The target is a bacterial cupin type-2 domain-containing protein.

Target sequence: MPDWGSLEWLASRQIGNAENLTLGRVVIKPGKANPHHGHRNCQELLYLLRGRLEHTIGDRTVVQAAGETVAIPAGVFHHALNIGEEDADMIVAYDAGERDFVREDQG

Starting minibinder sequence: GRMLFEMTEDGVRAYFEIDDFEFEAFVDEDGNYEVEVLREADDEAATQEALRRVVDIARRLLENGDFI

Structure prediction before any mutation:
């Protein structure tokens, strides 16, 4: 099991402090990435506090530096890679109290 | 309250704190888990439900990489 980082949910329907929002803090270690996936029921905002991410969002690629915000539309497959040499530390927000997760085939 | 999931070489370490519940769990690569209840609610059924939710999230992180 690779040690990619950490995930902290701070607000959601499941936690009980938000009905229609999800808020989290995520750390991704250098060179680590998630699989391509999407969220049908919500959009995602990702505010990067530290580090450098390369995103694939649909058919485009964008590099995100600290202090910038990336928005991912509902239903669009996306993927994030820490292309920096330090931890990528970020706040993520979704406009659903319980976001879904749909993995894209990688083969 | 909050839920914290830390990936490790051997699995996922989870921490859960909501209201009267506080526990830690470790979920290994095969989805087996160990739990330490740090603060238990009055209702055992509620405690077990909260544990099931956290373990399920941890298993999905292991299987799907469900983190952004």
């Amino acid at each position: 099991m690779p040690d990619w980082g950490s995930l902290e949910w701070l607000a959601s329907r499941q936690i009980g402090n938000a009905e229609n929002l999800t808020l989290g803090r995520v750390v991704i270690k250098p060179g680590k990435a998630n699989p391509h996936h999407g969220h049908r029921n919500c959009q995602e905002l990702l505010y990067l506090l530290r580090g450098r991410l390369e995103h694939t969002i649909g058919d485009r690629t964008v590099v995100q530096a600290a202090g910038e915000t990336v928005a991912i539309p509902a239903g669009v497959f996306h993927h994030a890679l820490n292309i920096g040499e330090e931890d990528a530390d970020m706040i993520v927000a979704y406009d659903a109290g319980e976001r879904d997760f749909v993995r894209e085939d990688q083969g | 309250g909050r839920m914290l999931f830390e990936m490790t070489e051997d699995g996922v370490r989870a921490y859960f704190e909501i209201d009267d519940f506080e526990f830690e769990a470790f979920v290994d690569e095969d989805g087996n888990y160990e739990v330490e209840v740090l603060r238990e609610a009055d209702d055992e059924a509620a405690t077990q439900e909260a544990l099931r939710r956290v373990v399920d999230i941890a298993r999905r992180l292991l299987e799907n990489g469900d983190f952004i």

All structures and binding effects described here were predicted by computation, with no experimental measurement.

Trial 1 made the swaps T8A and Y15T in the starting binder, and computed binding went up. T8, on the binder's first strand, had only grazed target M1, P2 and D3, and alanine grazed just M1. Position 15, on the second strand, had no lasting target contact either way. Elsewhere, binder F67 gained packing against target V26, while binder M3 lost it against target W9. These shifts did not clearly explain the gain. The variant became the running best.

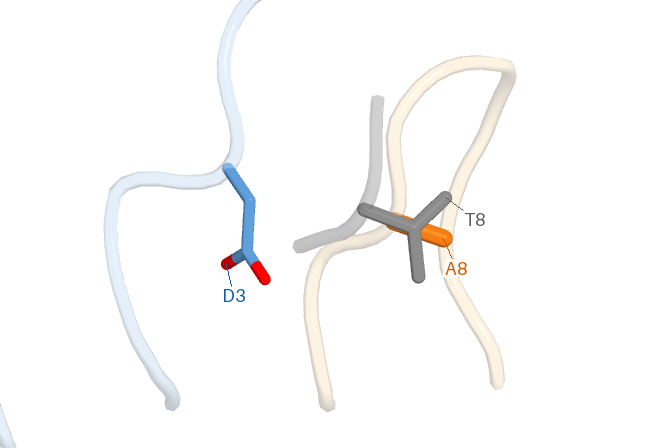
T8A beside target D3, with the old side chain in gray, the new one in orange and target residues in blue. The close-ups each come from a single predicted structure, whose polar contacts are dashed; the discussion ignores those that don't recur across predictions.

Trial 2 combined L4E with N64L and was strongly disfavored by the calculation. Binder L4, on the first strand, had rested against target E8, and N64, on the helix, against target F101. The variant could not be placed reliably on the target. Glutamate at position 4 may have been repelled by E8, though N64L could also have contributed. Neither swap was kept.

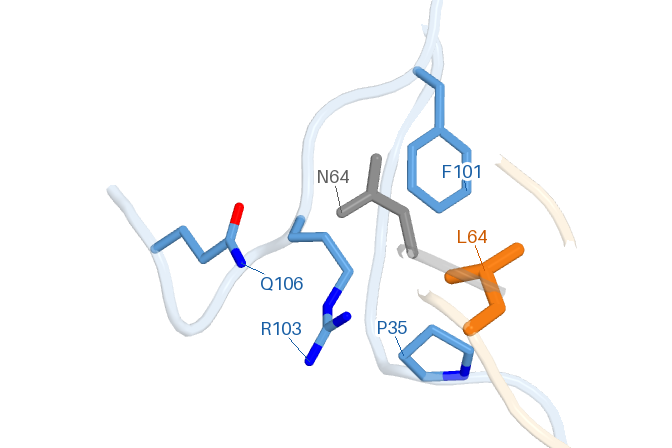
N64L overlaid on the earlier design's pose, with target P35, F101, R103 and Q106.

In trial 3, L4V and F5L made the modelled interaction much weaker. Valine still met target E8, and leucine kept both the packing and the backbone hydrogen bond that F5 had made with target L7. However, binder M7 lost its packing with target G5, and binder F67 with target V26, while new contacts formed at target Q14 and I15. The smaller side chains may have seated the strand differently. The pair was discarded.

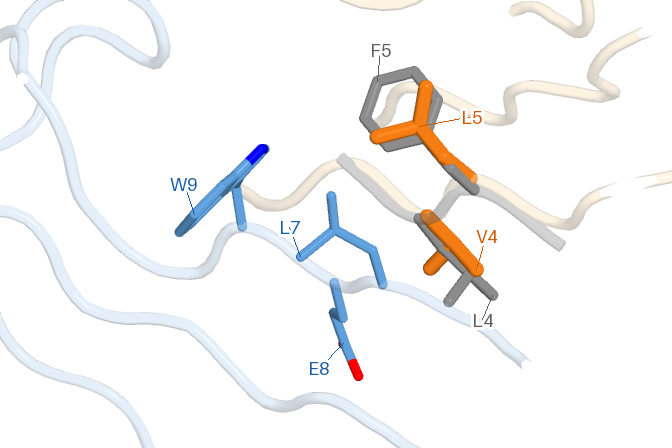
F5L and L4V with target L7, E8 and W9.

Trial 4 introduced L4I and I57R, which underperformed in silico. Isoleucine preserved the contact with target E8. On the helix, I57 had only brushed target W9 and Q14, whereas arginine hydrogen-bonded to Q14. Binder M3 regained packing with W9, but binder R2 lost its salt bridge with E8 and binder L61 its packing with target L7. The losses apparently outweighed the gains, and the running best stood.

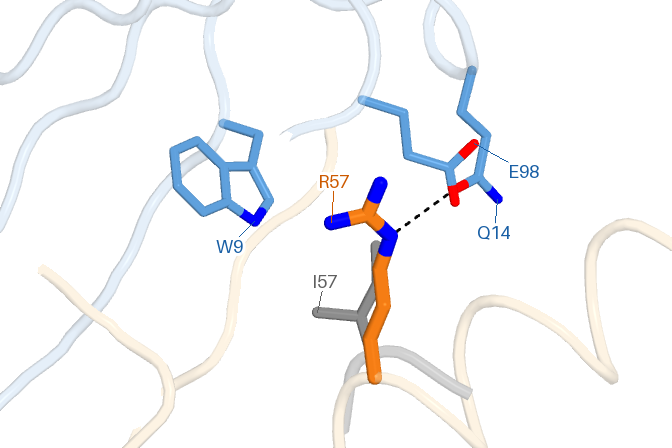
I57R with target W9, Q14 and E98.

With G1V and E63D in trial 5, computed binding went down sharply. Valine at the binder's N-terminus leaned on target I15, which glycine had hardly reached. Shortening the helix residue E63 removed a faint contact with target R103, and binder R53 lost its packing with target Q14. Such modest changes did not account for so large a drop. Both swaps were rejected.

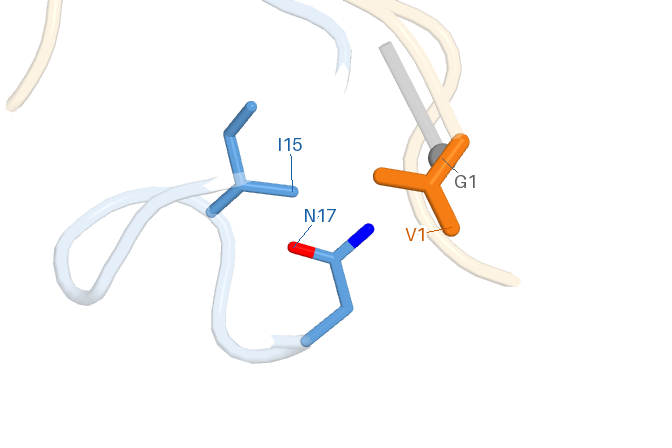
G1V with target I15 and N17.

Trial 6 paired F16V with E29L, and the modelled interaction got stronger. Position 16, on the second strand, made no persistent target contact before or after. In a binder loop, E29 had hydrogen-bonded to the backbone of target M1, while leucine lay against target P2, whose nonpolar ring suits a hydrophobic partner. Binder M7 also gained packing with P2, and binder I68 a backbone hydrogen bond to target H78. A snugger fit around the target's N-terminus may have helped, although F16V could have acted through the binder's fold. Both swaps entered the running best.

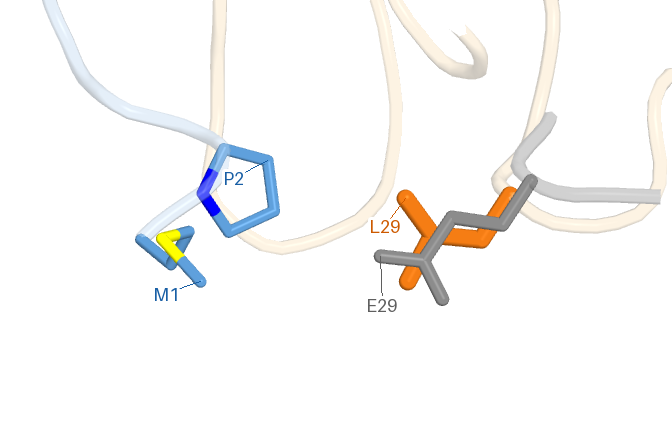
E29L with target M1 and P2.

The swaps of trial 7, R52E and D66E, were predicted to be neutral. Helix position 52 stayed clear of the target. In the binder's C-terminal tail, glutamate still lay against target F101 but replaced the salt bridge from D66 to target R99 with a backbone hydrogen bond. Binder N64 shifted from F101 to target R103, and the tail lost contacts with target L7 and Y94. The longer acid seemed tolerated, but the running best was unchanged.

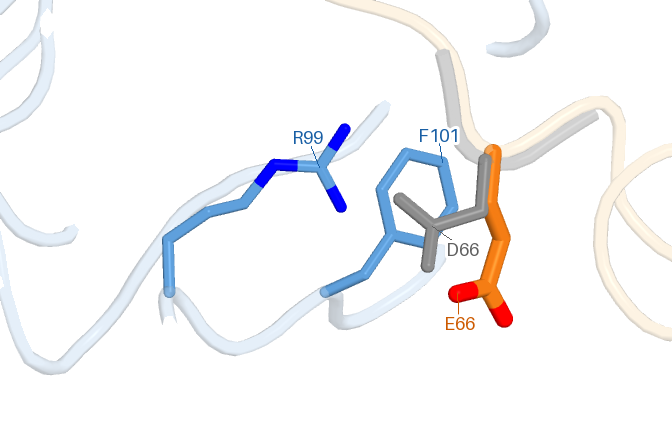
D66E with target R99 and F101.

Trial 8 tested M7K with R60L and was predicted to be strongly deleterious. Binder M7 had lain along target P2, D3, W4 and G5, with a backbone hydrogen bond to G5. Lysine retained only the packing with W4, perhaps because its charged tip suited this spot less well than methionine's nonpolar end. Helix position 60 had no stable target contact in either form. The tail also lost its salt bridge with target R99 and its packing with target W4 and I28. The variant was dropped.

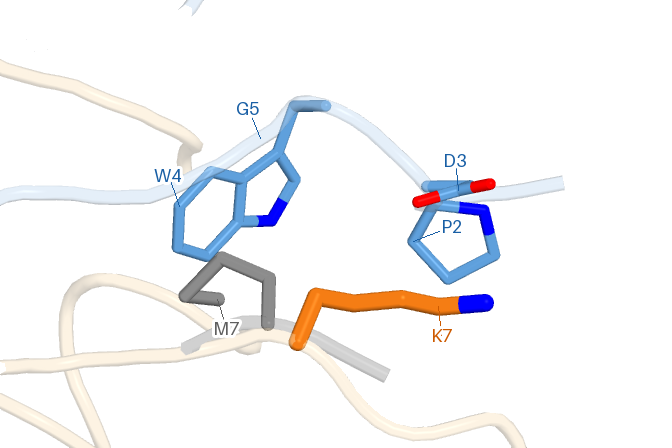
M7K with target P2, D3, W4 and G5.

In trial 9, F67Y and I68V left computed binding essentially unchanged. At the end of the tail, tyrosine kept the packing of F67 with target W4, I28 and N34, lost that with L7, and added hydrogen bonds to A33 and N34. Valine sat among target V26, L46 and V92, where isoleucine had met V26 and N34. Its backbone still bonded to target H37, but no longer to H39, H78 or Y94. Gains and losses appeared to cancel, so neither swap was adopted.

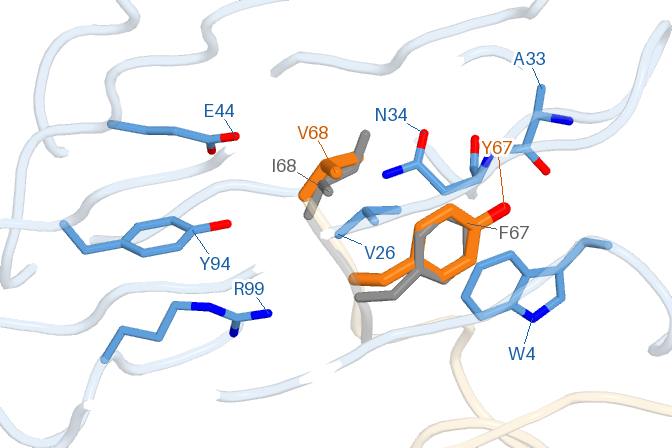
I68V and F67Y with target W4, V26, A33, N34, E44, Y94 and R99.

Trial 10, with L29V and I68F, was disfavored by the calculation. The shorter valine no longer reached target P2. Phenylalanine extended the packing at position 68 to target I28, L46 and M90, but its backbone lost the bonds to H39 and Y94, and binder F67 lost contact with I28. The large ring may have crowded its neighbor, or the missing P2 contact may have mattered more. The running best was retained.

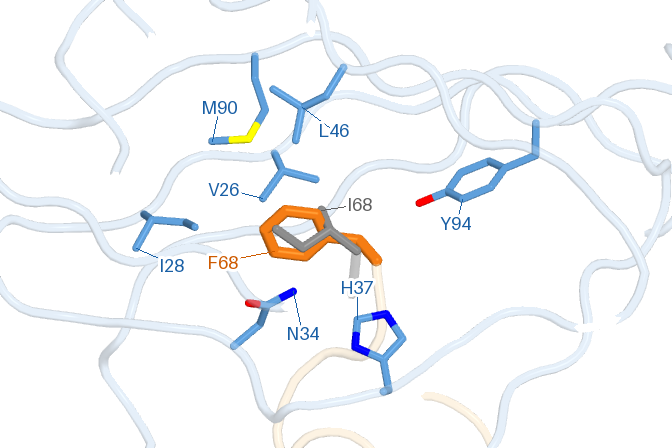
I68F with target V26, I28, N34, H37, L46, M90 and Y94.

Trial 11 brought in R2Q and M7E, which underperformed badly in silico. No dependable binding pose emerged. Glutamine lacked the charge behind the salt bridge from binder R2 to target E8, and glutamate put a negative charge where M7 had nestled against target P2 through G5, including the acidic D3. Either could have loosened the first strand, and neither was carried forward.

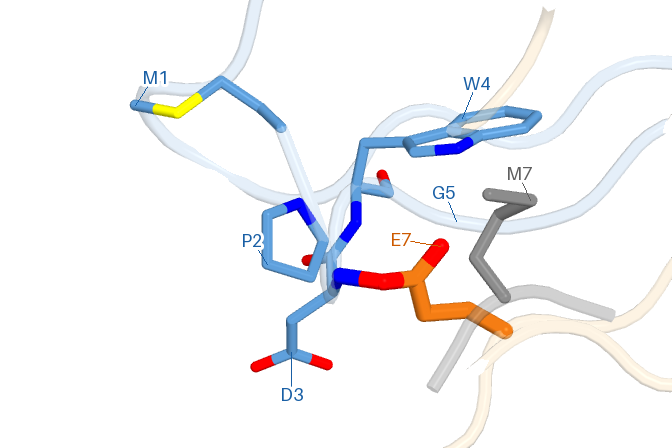
M7E with target M1, P2, D3, W4 and G5.

When trial 12 combined M3I and D66K, computed binding fell steeply. Binder M3 had paired its backbone with target W9 and rested on Q14 and I15, while binder D66 had engaged target R99 and F101. The variant's position on the target was uncertain. Lysine facing R99 would turn attraction into repulsion, a plausible cause, although the branched isoleucine might also have fitted poorly. Both swaps were set aside.

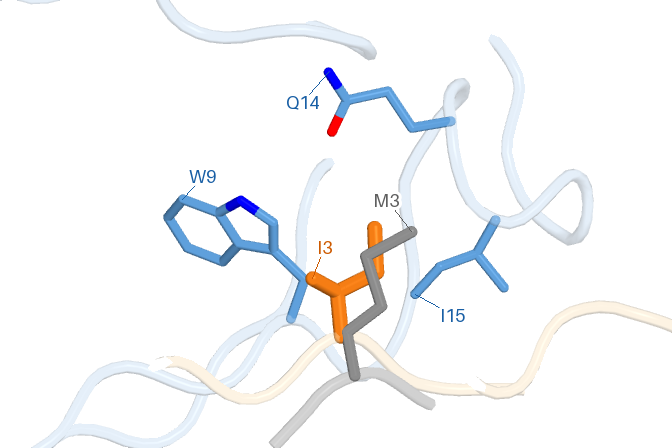
M3I with target W9, Q14 and I15.

Trial 13 made M7Y and D66I, and the modelled interaction got far weaker. Tyrosine kept the backbone bond to target G5, but its packing was confined to W4. Isoleucine left target R99 and F101 for W4, L7 and N34, while binder F67 lost W4 and L7 and met target H37. The new hydrophobic residue seemed to have usurped the place of F67, shifting the tail. The running best stayed as it was.

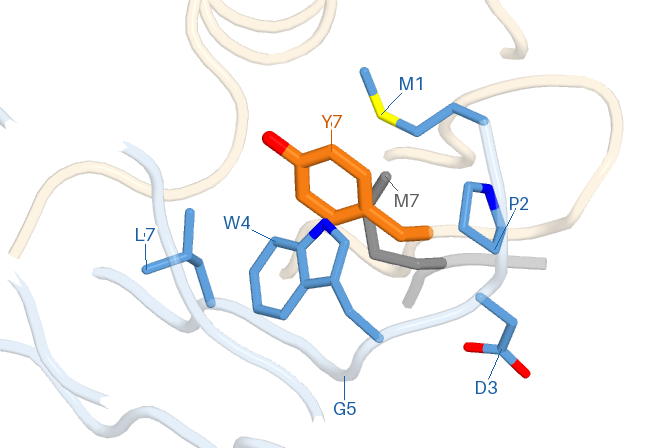
M7Y with target M1, P2, D3, W4, G5 and L7.

Trial 14 joined I18M to N64D and was favored by the calculation. On the second strand, I18 had only skimmed target Q14 and I15, whereas the longer, flexible methionine settled against I15. Aspartate at position 64 kept the contact with target F101 and added a salt bridge with R103. Binder M3 lost its packing with Q14. Either new contact could explain the gain, and the variant became the running best.

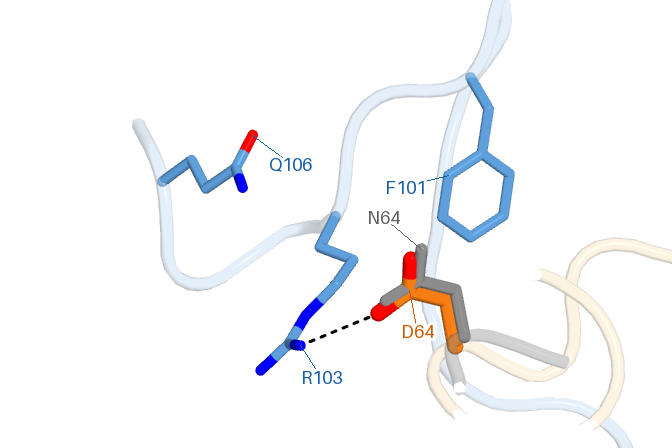
N64D with target F101, R103 and Q106.

In trial 15, L4R and M7A were predicted to be deleterious. Arginine kept the packing with target E8 and added a salt bridge to it. Alanine preserved the backbone bond to target G5 and still touched D3 and W4, but lost the packing with P2 and G5. The new charge pair apparently could not make up for the missing methionine side chain. Neither swap was kept.

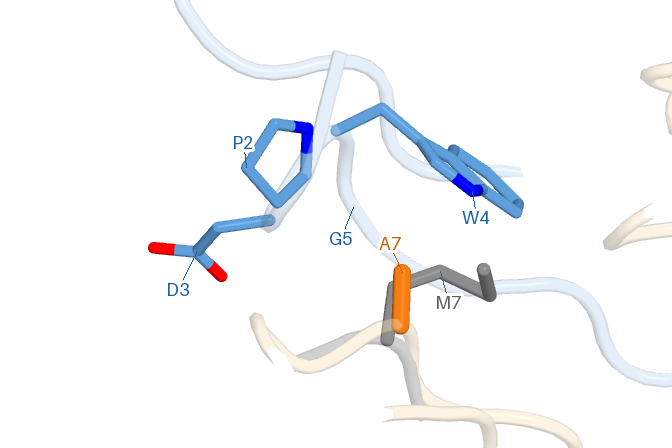
M7A with target P2, D3, W4 and G5.

Trial 16 exchanged two hydrophobic residues through F5H and M18R, and computed binding went down by a wide margin. Histidine maintained the backbone bond to target L7 but not the packing. Arginine made only glancing contact with target I15, and binder M7 lost touch with target P2. Polar side chains were probably poor partners for L7 and I15, and the pair was rejected.

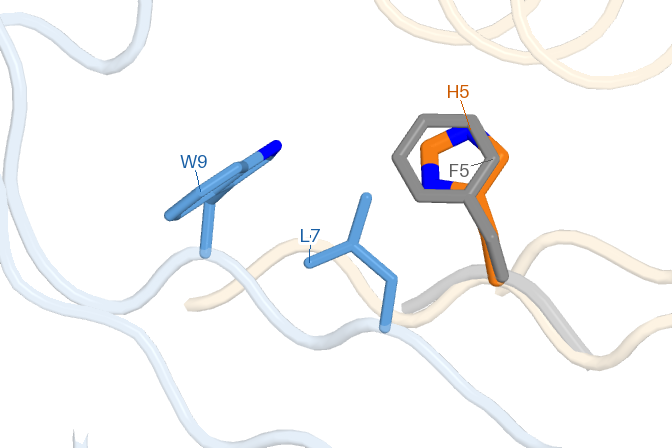
F5H with target L7 and W9.

Trial 17 coupled M7A with E63P and was heavily disfavored by the calculation. Alanine again gave up packing with target P2 and G5. E63 had made no sustained target contact, and proline merely brushed P2. Nearby, binder D64 lost target F101, binder D66 switched its salt bridge from target R99 to R103, and binder I68 traded a backbone bond to target H39 for one to N34. The drop exceeded that in trial 15, suggesting that proline, which lacks a backbone NH, distorted the end of the helix. The variant was discarded.

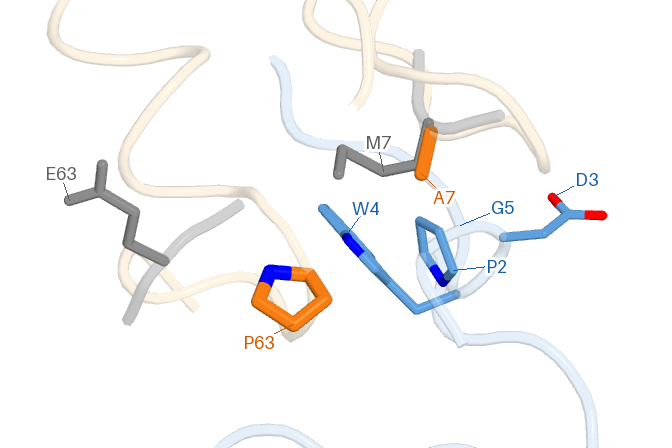
M7A and E63P with target P2, D3, W4 and G5.

Trial 18, with M3Y and R53N, outperformed the running best in silico. Tyrosine kept both the backbone bond to target W9 and the packing with I15. On the helix, asparagine stayed against target Q14 and added a hydrogen bond, as one amide readily does with another. Binder R2 also gained packing with target E8. The new hydrogen bond or the broader aromatic surface may have been responsible, and both swaps were adopted.

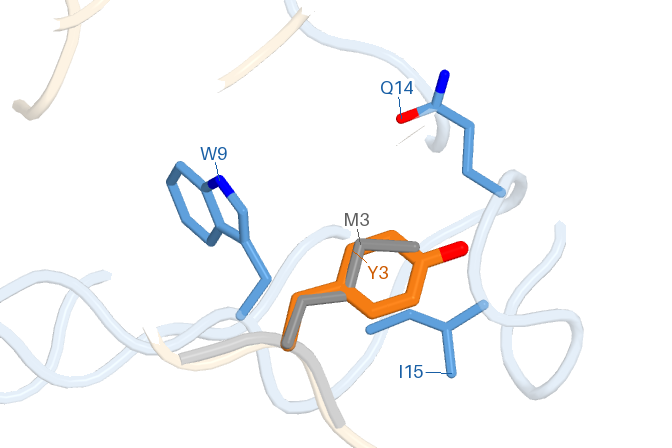
M3Y with target W9, Q14 and I15.

In trial 19, R2Q and Y3N made the modelled interaction much weaker. Binder R2 had lain against target E8 and L10 and formed a salt bridge with E8, while binder Y3 had engaged target W9 and I15. As in trial 11, a variant carrying R2Q had no trustworthy pose. This pointed to the arginine's importance without proving it, since losing the ring beside I15 could also have been costly. Neither swap was retained.

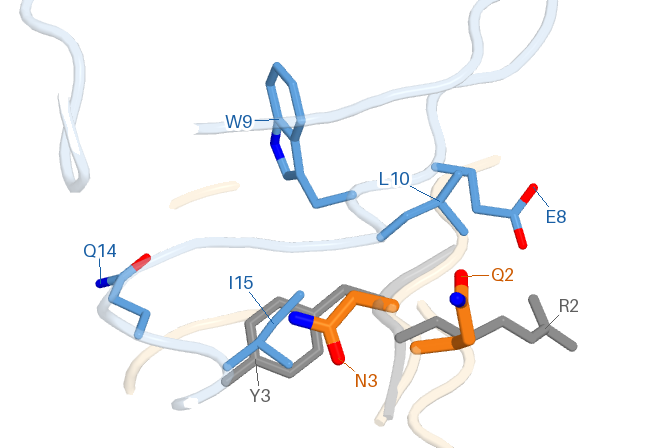
Y3N and R2Q overlaid on the earlier design's pose, with target E8, W9, L10, Q14 and I15.

The best design overall came from trial 18 and carried M3Y, T8A, Y15T, F16V, I18M, E29L, R53N and N64D. Its computed binding was far stronger than that of the starting binder, and its interface was predicted with confidence.

Final sequence: GRYLFEMAEDGVRATVEMDDFEFEAFVDLDGNYEVEVLREADDEAATQEALRNVVDIARRLLEDGDFI

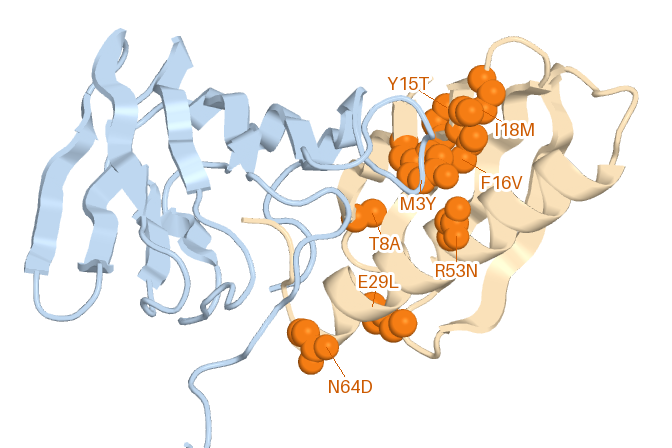
The whole final complex, with the target in pale blue, the binder in pale orange and the side chains that differ from the start as orange spheres.

Because swaps came in pairs, the preferences at single positions remained inferences. The predictions favored a binder whose first strand paired its backbone with target G5, L7 and W9. Along that strand they favored arginine at position 2 and leucine at 4 beside target E8, tyrosine at 3 against I15, phenylalanine at 5 against L7, and methionine at 7 along P2 through G5. Around it, favored designs had binder M18 near target I15, binder L29 near target P2, binder N53 bonded to target Q14 and binder L61 against target L7.

At the binder's C-terminal end, the calculation favored acidic residues at 64 and 66, facing target F101, R103 and R99. It also favored an aromatic ring at 67 among target W4, I28 and N34, and a compact branched residue at 68 against V26, with its backbone within reach of H37, H39 and Y94.

The disfavored variants suggested avoiding loss of the charge at binder position 2, any of the tested replacements at 4, 5 or 7, proline at 63, a basic or hydrophobic residue at 66, and a bulky ring at 68. An added hydrogen bond or salt bridge did not ensure stronger predicted binding when established packing was lost along with it.